# Shaping a minibinder against a fungal NAD(P)-binding protein

The binder covers a surface made mostly of loops on its target, a fungal NAD(P)-binding protein. A proline-rich stretch offers nonpolar side chains and exposed backbone, and nearby loops and helices complete the site.

Target sequence: MASSIPVILCGRTEGIGAGVIEALKPEIEVIHFILTPEAGKNQIPALLKGDKNVLSDSGLGSKNYERTAEALLLGAGYSEEEIEEMREASKEVKGVPWLRPDTEKPAPPLGPEYGKALVARIKETMNGLAEKGEMGQDAVVWY

Starting binder, 64 residues: SVKEEIERLKKLSPDELEKEEQKLVKKMKKSGEPSEEDKMLYTFMYMQFFGPPPPPGQFEYILQ

Predicted starting complex, target first:
């Protein structure tokens, strides 16, 4: 069985987040889920450094902290300032791609349909990064 | 009124906003031709959740 790609998922709602986490399996393992930019500023740098004692504010995620995330997956609803603050806090840690949703694409209604659309787009984008050898870069990538 | 609904919607959590958006989308699909008031409310909820305004084609996409 091929190994999964470990990631951190940031999302504004746990309902959508839970569905996304399940639909990303088995190719992508969400080890940690983050709701707020404030939590992200504190938790993302620690997780990227390999800190195994980071406490989560959510029950979501495998919490398999023996693995270190290889990408950040973000949902919608975070401002440019909020994302920049989280990226600045993580700037001198491990370089990984930060996948953000392309708001120029129409979105299905919120809820399970929205989650399914995100998963399809995330998998396509991550496969592209892996094929190009781009999974080690500190960059915003749009999906 | 639309103004009263916007003030109510401003106070919703993201989870509550999701349910309201689903409810409004269902209403708009049922009517076949959404009212301008419903379109205004949808646009407000979209921006409250996503930030930017809906892209071209958004209404057509959700009503298909």
């Amino acid at each position: 069985m091929a190994s999964s790609i470990p990631v951190i998922l940031c999302g504004r709602t746990e309902g959508i987040g839970a569905g996304v986490i399940e639909a990303l399996k088995p190719e992508i393992e969400v080890i940690h889920f983050i709701l707020t930019p404030e939590a992200g500023k504190n938790q993302i740098p620690a997780l990227l450094k390999g800190d195994k004692n980071v406490l989560s504010d959510s029950g979501l995620g495998s919490k398999n902290y023996e693995r270190t995330a290889e990408a950040l997956l973000l949902g919608a609803g975070y401002s440019e300032e909020e994302i920049e603050e989280m990226r600045e806090a993580s700037k001198e840690v491990k370089g990984v791609p930060w996948l953000r949703p392309d708001t120029e694409k129409p979105a299905p209604p919120l809820g399970p349909e929205y989650g399914k659309a995100l998963v399809a787009r995330i998998k396509e984008t991550m496969n592209g990064l892996a094929e190009k050898g781009e999974m080690g870069q500190d960059a915003v990538v749009w999906y | 009124s639309v103004k009263e609904e916007i003030e109510r919607l401003k106070k919703l959590s993201p989870d509550e906003l999701e349910k309201e958006e689903q409810k409004l989308v269902k209403k708009m699909k049922k009517s076949g031709e959404p009212s301008e008031e419903d379109k205004m409310l949808y646009t407000f909820m979209y921006m409250q959740f996503f930030g930017p305004p809906p892209p071209p084609g958004q209404f057509e996409y959700i009503l298909q």

All structures and binding outcomes here are computed, not measured. Each mutant is built on the current lead, the best design so far. Residues belong to the binder unless marked as the target's.

## 1. Position 21

The first mutant has aspartate in place of Glu21, a helix 2 residue that touches target Pro109 and Leu110 and hydrogen-bonds to the latter's backbone. This is likely a wash and is not kept. Aspartate loses the proline contact but retains the hydrogen bond, which may matter more.

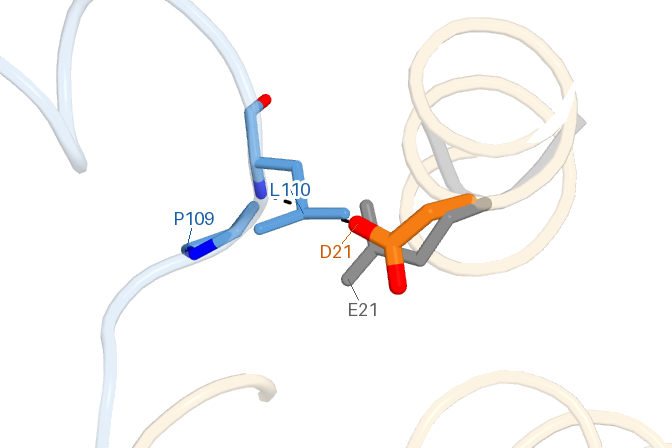
Aspartate (orange) in place of Glu21 (gray), with target Pro109 and Leu110 (blue). Here and below, any dashes link polar atoms that lie close in one sampled model; only those that persist from model to model count as bonds in the text.

## 2. Positions 52 and 61

Tyrosine goes in place of Pro52, a loop residue against target Thr103, and phenylalanine in place of Tyr61, which lies in helix 4 against target Pro106, Ala107 and Pro108. Taken together, they appear to favor predicted binding, and both enter the current lead. Their partners are unchanged. Losing a hydroxyl may suit the nonpolar prolines, but this mutant cannot apportion credit.

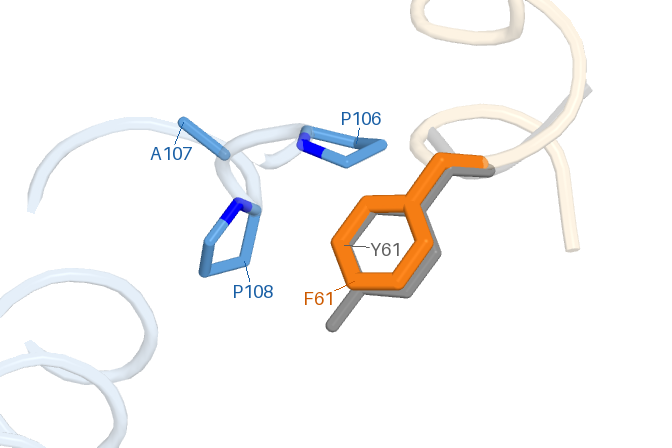
Phenylalanine in place of Tyr61, with target Pro106, Ala107 and Pro108.

## 3. Positions 22 and 52

Gln22 hydrogen-bonds to the backbone of target Leu110, and Tyr52 touches target Thr103. Asparagine in place of Gln22, with histidine in place of Tyr52: a worse predicted binder. Histidine keeps its contact, but asparagine, probably too short, loses the hydrogen bond. Val25 also loses contact with target Pro109.

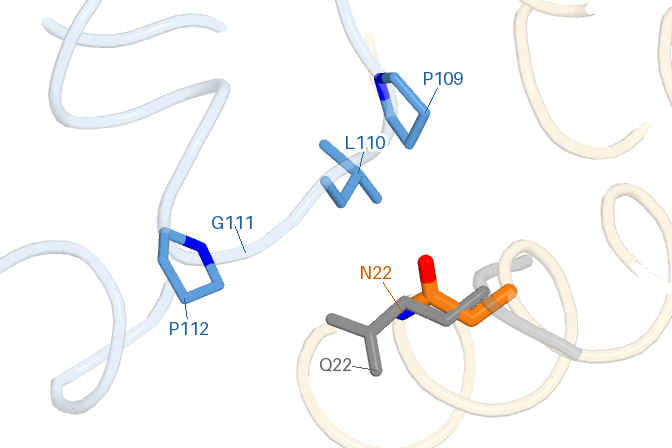
Asparagine in place of Gln22, with target Pro109 through Pro112.

## 4. Positions 52 and 58

Histidine in place of Tyr52, beside target Thr103, now accompanies alanine in place of Gln58, which touches target Pro106 and hydrogen-bonds to the backbone of target Ala107. The pair is likely a large setback. No reliable complex emerges. Alanine cannot make glutamine's hydrogen bond, though histidine may share the blame.

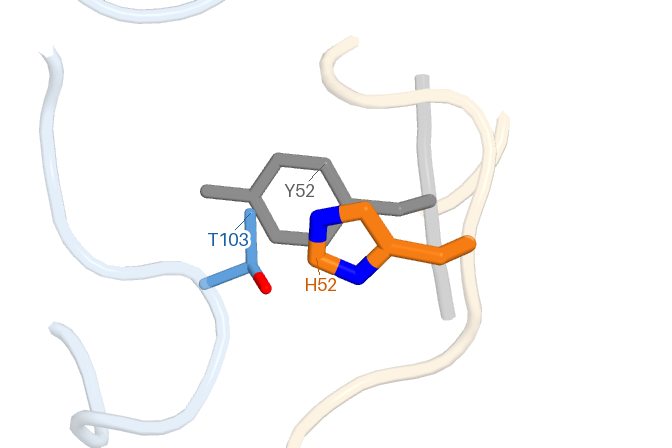
Histidine in place of Tyr52, overlaid on the lead's pose near target Thr103.

## 5. Position 21

Aspartate in place of Glu21 returns on the newer lead, where glutamate still bonds to the backbone of target Leu110. Taken on its own, it is predicted to be binding-neutral, and the lead stands. The hydrogen bond again survives, perhaps explaining the tolerance, although Gln22 stops packing against that leucine.

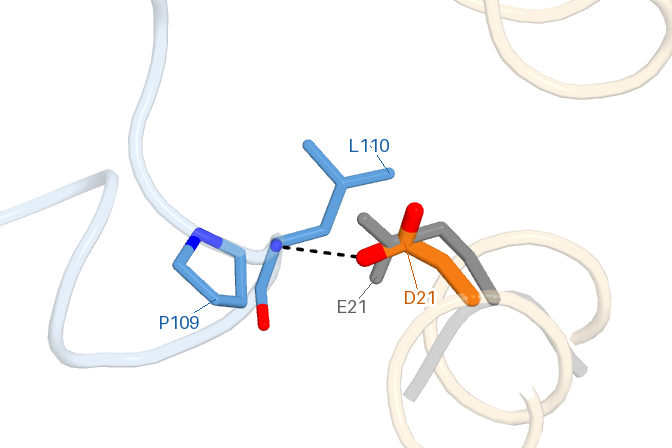
Aspartate in place of Glu21, with target Pro109 and Leu110.

## 6. Position 18

Glu18, in helix 2, rests against target Ile16 and Leu110. Alanine in place of Glu18: a far worse predicted binder. The mutant cannot be placed with confidence, so its contacts offer no explanation.

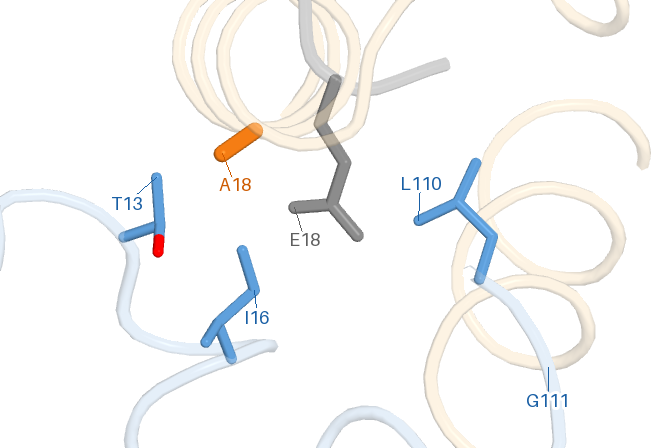
Alanine in place of Glu18, with target Thr13, Ile16 and Leu110.

## 7. Position 49

Leucine in place of Phe49, a helix 3 residue touching target Thr13 and Leu110, is likely a setback. The threonine contact disappears, although Phe50 gains a backbone hydrogen bond with target Gly77. The larger ring seems better able to bridge both partners.

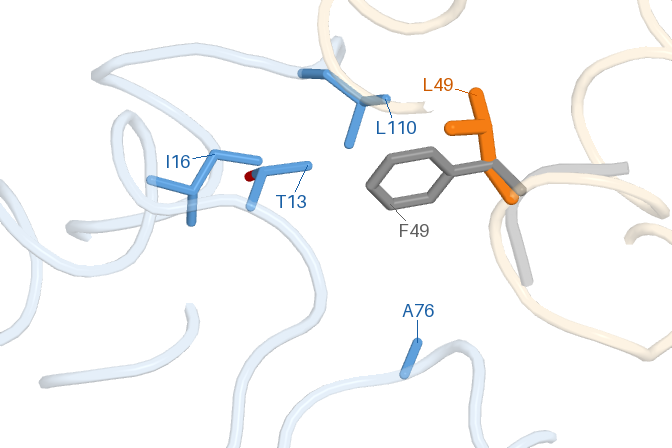
Leucine in place of Phe49, with target Thr13, Ile16, Ala76 and Leu110.

## 8. Position 26

Lys26, in helix 2, has no lasting contact with the target. Taken on its own, alanine in place of Lys26 appears binding-neutral in the prediction and is not kept. Alanine finds no steady partner either, suggesting a position outside the interface.

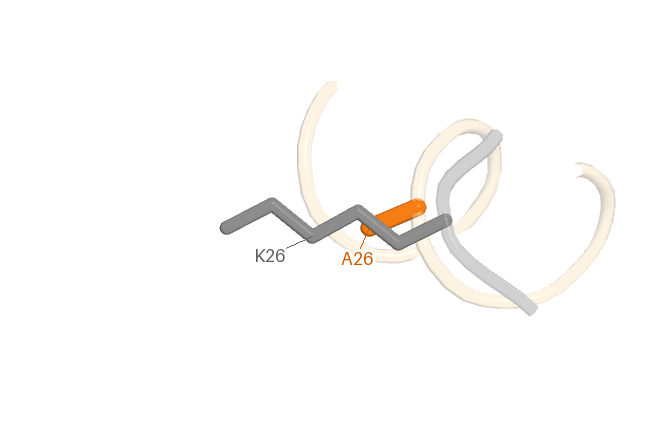
Alanine in place of Lys26, with no target residue close enough to draw.

## 9. Position 62

Ile62, in helix 4, touches target Pro108 and Pro109. Valine in place of Ile62: a better predicted binder, which becomes the current lead. Valine touches only target Pro109, while Phe50 gains a backbone hydrogen bond with target Gly77. The smaller side chain may let the binder settle more comfortably.

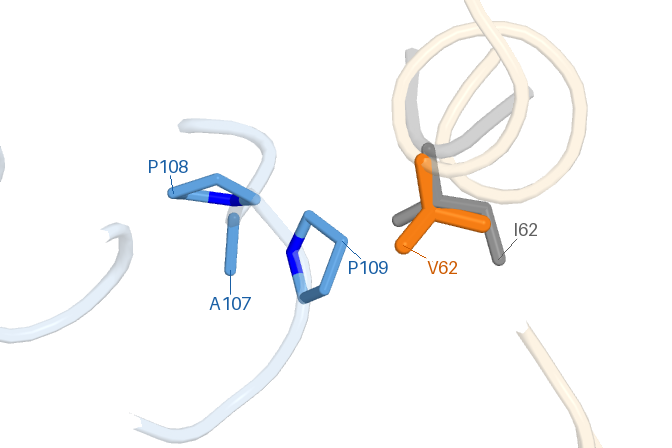
Valine in place of Ile62, with target Ala107, Pro108 and Pro109.

## 10. Position 50

Phe50, in helix 3, sits among target Ala76, Ala107, Leu110 and Tyr114. Isoleucine in place of Phe50 is likely a large setback. The backbone bond to target Gly77 remains, but contact with target Ala107 and Leu110 is lost. Isoleucine probably cannot span this hydrophobic patch as the ring does.

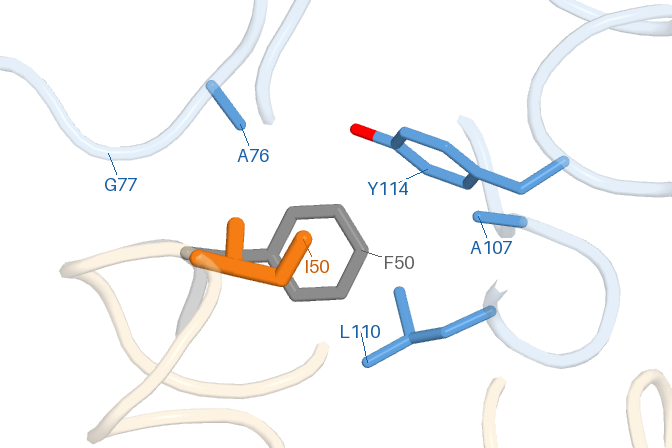
Isoleucine in place of Phe50, with target Ala76, Gly77, Ala107, Leu110 and Tyr114.

## 11. Position 18

Glu18 now hydrogen-bonds to target Thr13 as well as touching target Ile16 and Leu110. Taken on its own, alanine in place of Glu18 appears to favor predicted binding, and it joins the current lead. Alanine only grazes the target, but Asp15 gains hydrogen bonds to the backbone of target Glu14 and Gly15, and Gln22 reaches target Gly111. Phe50 loses its bond to target Gly77.

Helix 2 may be reseating. Mutant 6 differs only in having Ile62, so this mutation's effect seems to depend on its background.

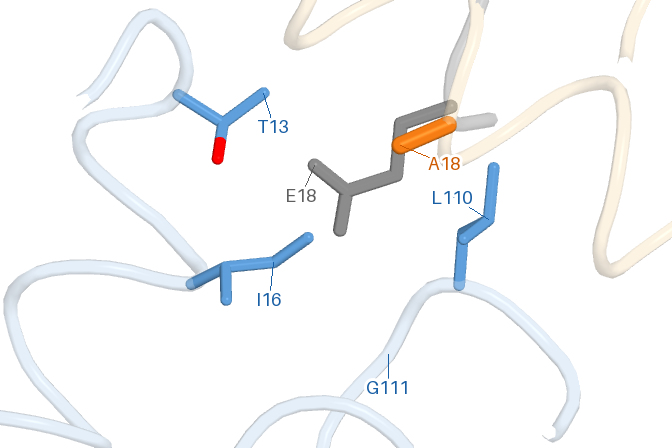
Alanine in place of Glu18, with target Thr13, Ile16, Leu110 and Gly111.

## 12. Position 61

Phe61 lies along target Pro106, Ala107 and Pro108. Tyrosine in place of Phe61: a far worse predicted binder, with no dependable placement. The starting design accommodates tyrosine, but this lead may leave its hydroxyl without room or a polar partner. The reversal suggests that phenylalanine contributes to the gain in mutant 2.

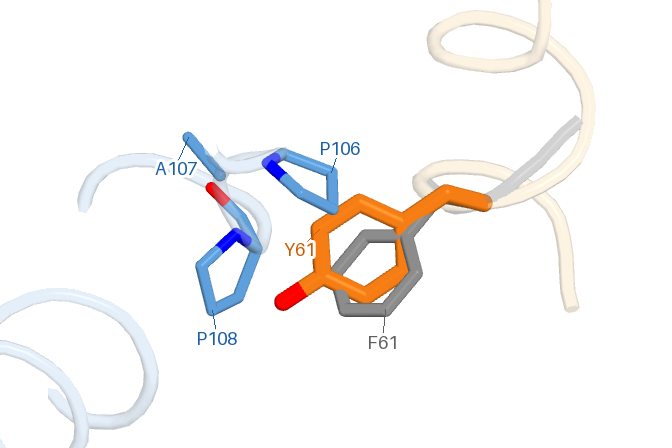
Tyrosine in place of Phe61, overlaid on the lead's pose near target Pro106 through Pro108.

## 13. Positions 21 and 61

Arginine goes in place of Glu21, which bonds to target Leu110, and tryptophan in place of Phe61, which covers target Pro106 through Pro108. The combination is likely a large setback. No convincing complex is predicted. Both side chains grow and one reverses charge, so either could be responsible.

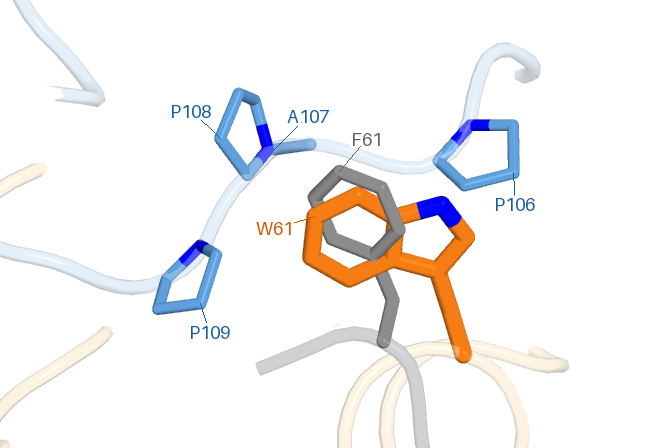
Tryptophan in place of Phe61, with target Pro106 through Pro109.

## 14. Position 14

Pro14, early in helix 2, leans on target Arg12. Taken on its own, glutamine in place of Pro14 appears to disfavor predicted binding strongly. The binder's placement becomes uncertain. Proline's rigid ring may both steady the start of the helix and give the arginine a surface to rest on.

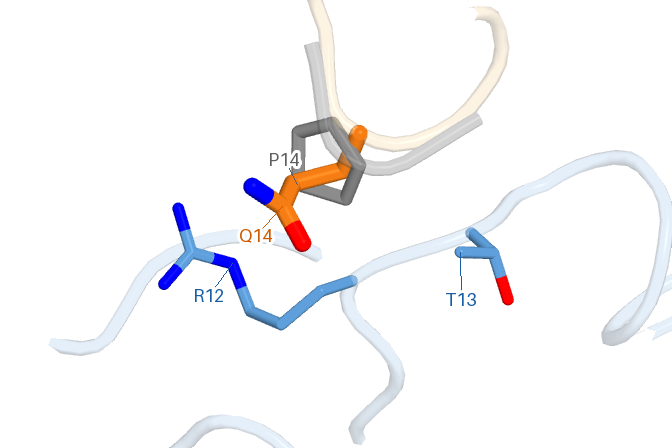
Glutamine in place of Pro14, overlaid on the lead's pose near target Arg12 and Thr13.

## 15. Position 25

Val25, in helix 2, touches target Pro109. Phenylalanine in place of Val25: a far worse predicted binder. No reliable arrangement emerges, perhaps because the ring crowds a proline already flanked by the binder's Glu21 and Val62.

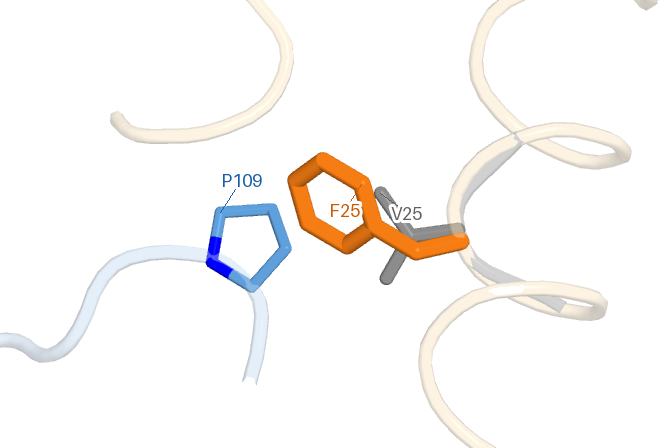
Phenylalanine in place of Val25, overlaid on the lead's pose near target Pro109.

## 16. Position 15

Asp15 touches target Thr13 and hydrogen-bonds to the backbone of target Glu14 and Gly15. Phenylalanine in place of Asp15 is likely a large setback. The ring only brushes the threonine, the bonds vanish, and Gln22, Val25 and Gln58 also lose contacts. Aspartate probably caps the start of the target helix, where free backbone NH groups welcome a carboxylate.

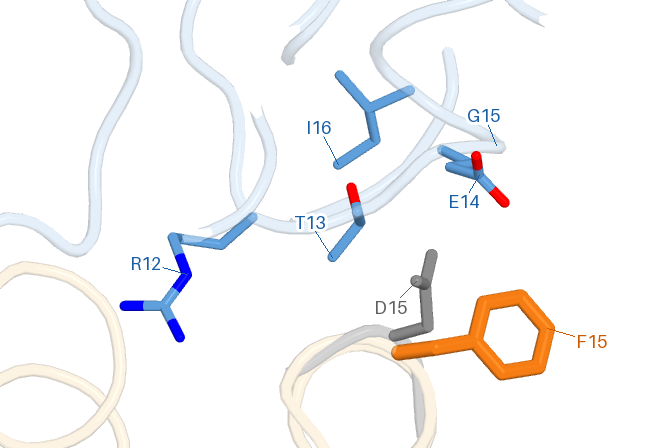
Phenylalanine in place of Asp15, with target Arg12 through Ile16.

## 17. Positions 50 and 52

Methionine goes in place of Phe50, among target Ala76, Ala107, Leu110 and Tyr114, and lysine in place of Tyr52, beside target Thr103. Taken together, they appear to disfavor predicted binding strongly, leaving no trustworthy pose. Losing the Phe50 ring is a plausible cause, given mutant 10, but lysine is untested alone.

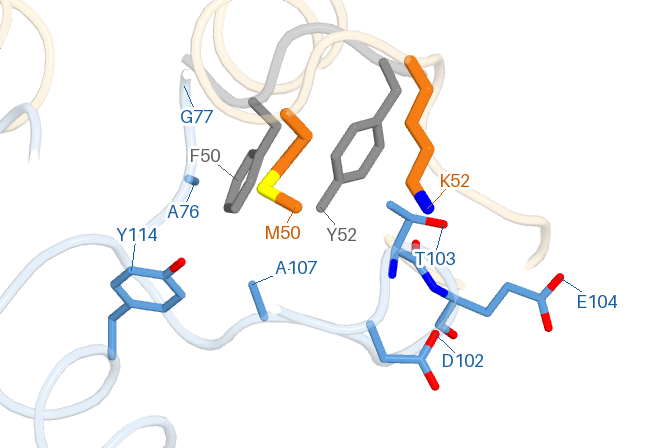
Methionine in place of Phe50 and lysine in place of Tyr52, overlaid on the lead's pose near target Ala76, Thr103 and Tyr114.

## 18. Position 52

Tyr52 rests on target Thr103. Alanine in place of Tyr52: essentially no change in predicted binding, so tyrosine stays. Alanine makes no steady contact, suggesting that the threonine contact contributes little.

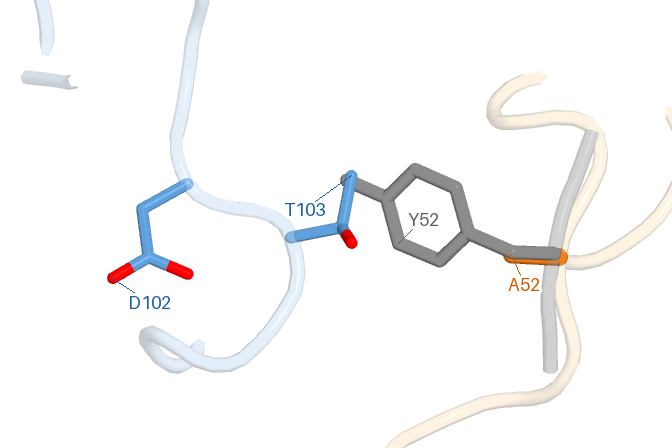
Alanine in place of Tyr52, with target Asp102 and Thr103.

## 19. Positions 18 and 52

Glutamate goes in place of Ala18, which grazes target Ile16 and Leu110, and histidine in place of Tyr52, against target Thr103. The pair is likely a large setback. Glutamate restores its packing and histidine keeps the threonine contact, but Asp15 loses its bonds to the target backbone. Glutamate may hinder those bonds, as mutant 11 suggests, though histidine could also contribute.

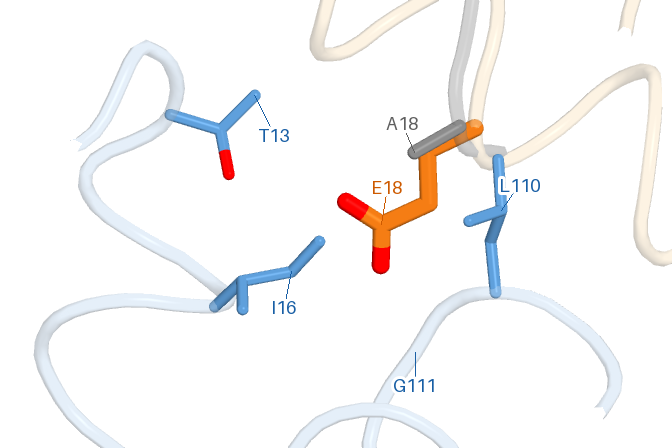
Glutamate in place of Ala18, with target Thr13, Ile16 and Leu110.

## What this target wants

The best design is mutant 11: SVKEEIERLKKLSPDELAKEEQKLVKKMKKSGEPSEEDKMLYTFMYMQFFGYPPPPGQFEFVLQ

It carries Ala18, Tyr52, Phe61 and Val62. Its interface is confidently modelled, and it is predicted to be far better than the start.

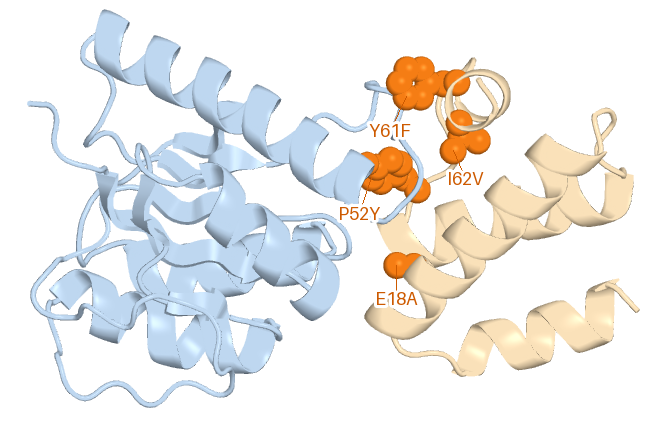
The final complex, with the target pale blue, the binder pale orange and the mutated side chains as orange spheres.

The predictions favor phenylalanine at three positions: 49 between target Thr13 and Leu110, 50 on the patch around target Ala76 and Tyr114, and 61 along target Pro106 through Pro108. Beside target Pro109 they favor compact valines at 25 and 62, and against target Arg12, proline at 14.

The favored polar side chains reach the target's backbone: Asp15 at target Glu14 and Gly15, Gln22 and either acidic residue at 21 at target Leu110, and Gln58 at target Ala107. The evidence for both glutamines comes from paired mutations. Alanine is preferred at 18, but only with Val62 present, while positions 26 and 52 tolerate alanine.

The predictions argue against aliphatic replacements at 49 and 50, bulky rings at 15 and 25, glutamine at 14 and a hydroxyl on the ring at 61. Histidine at 52 also merits caution, since every mutant carrying it is predicted to be worse, although none tests it alone.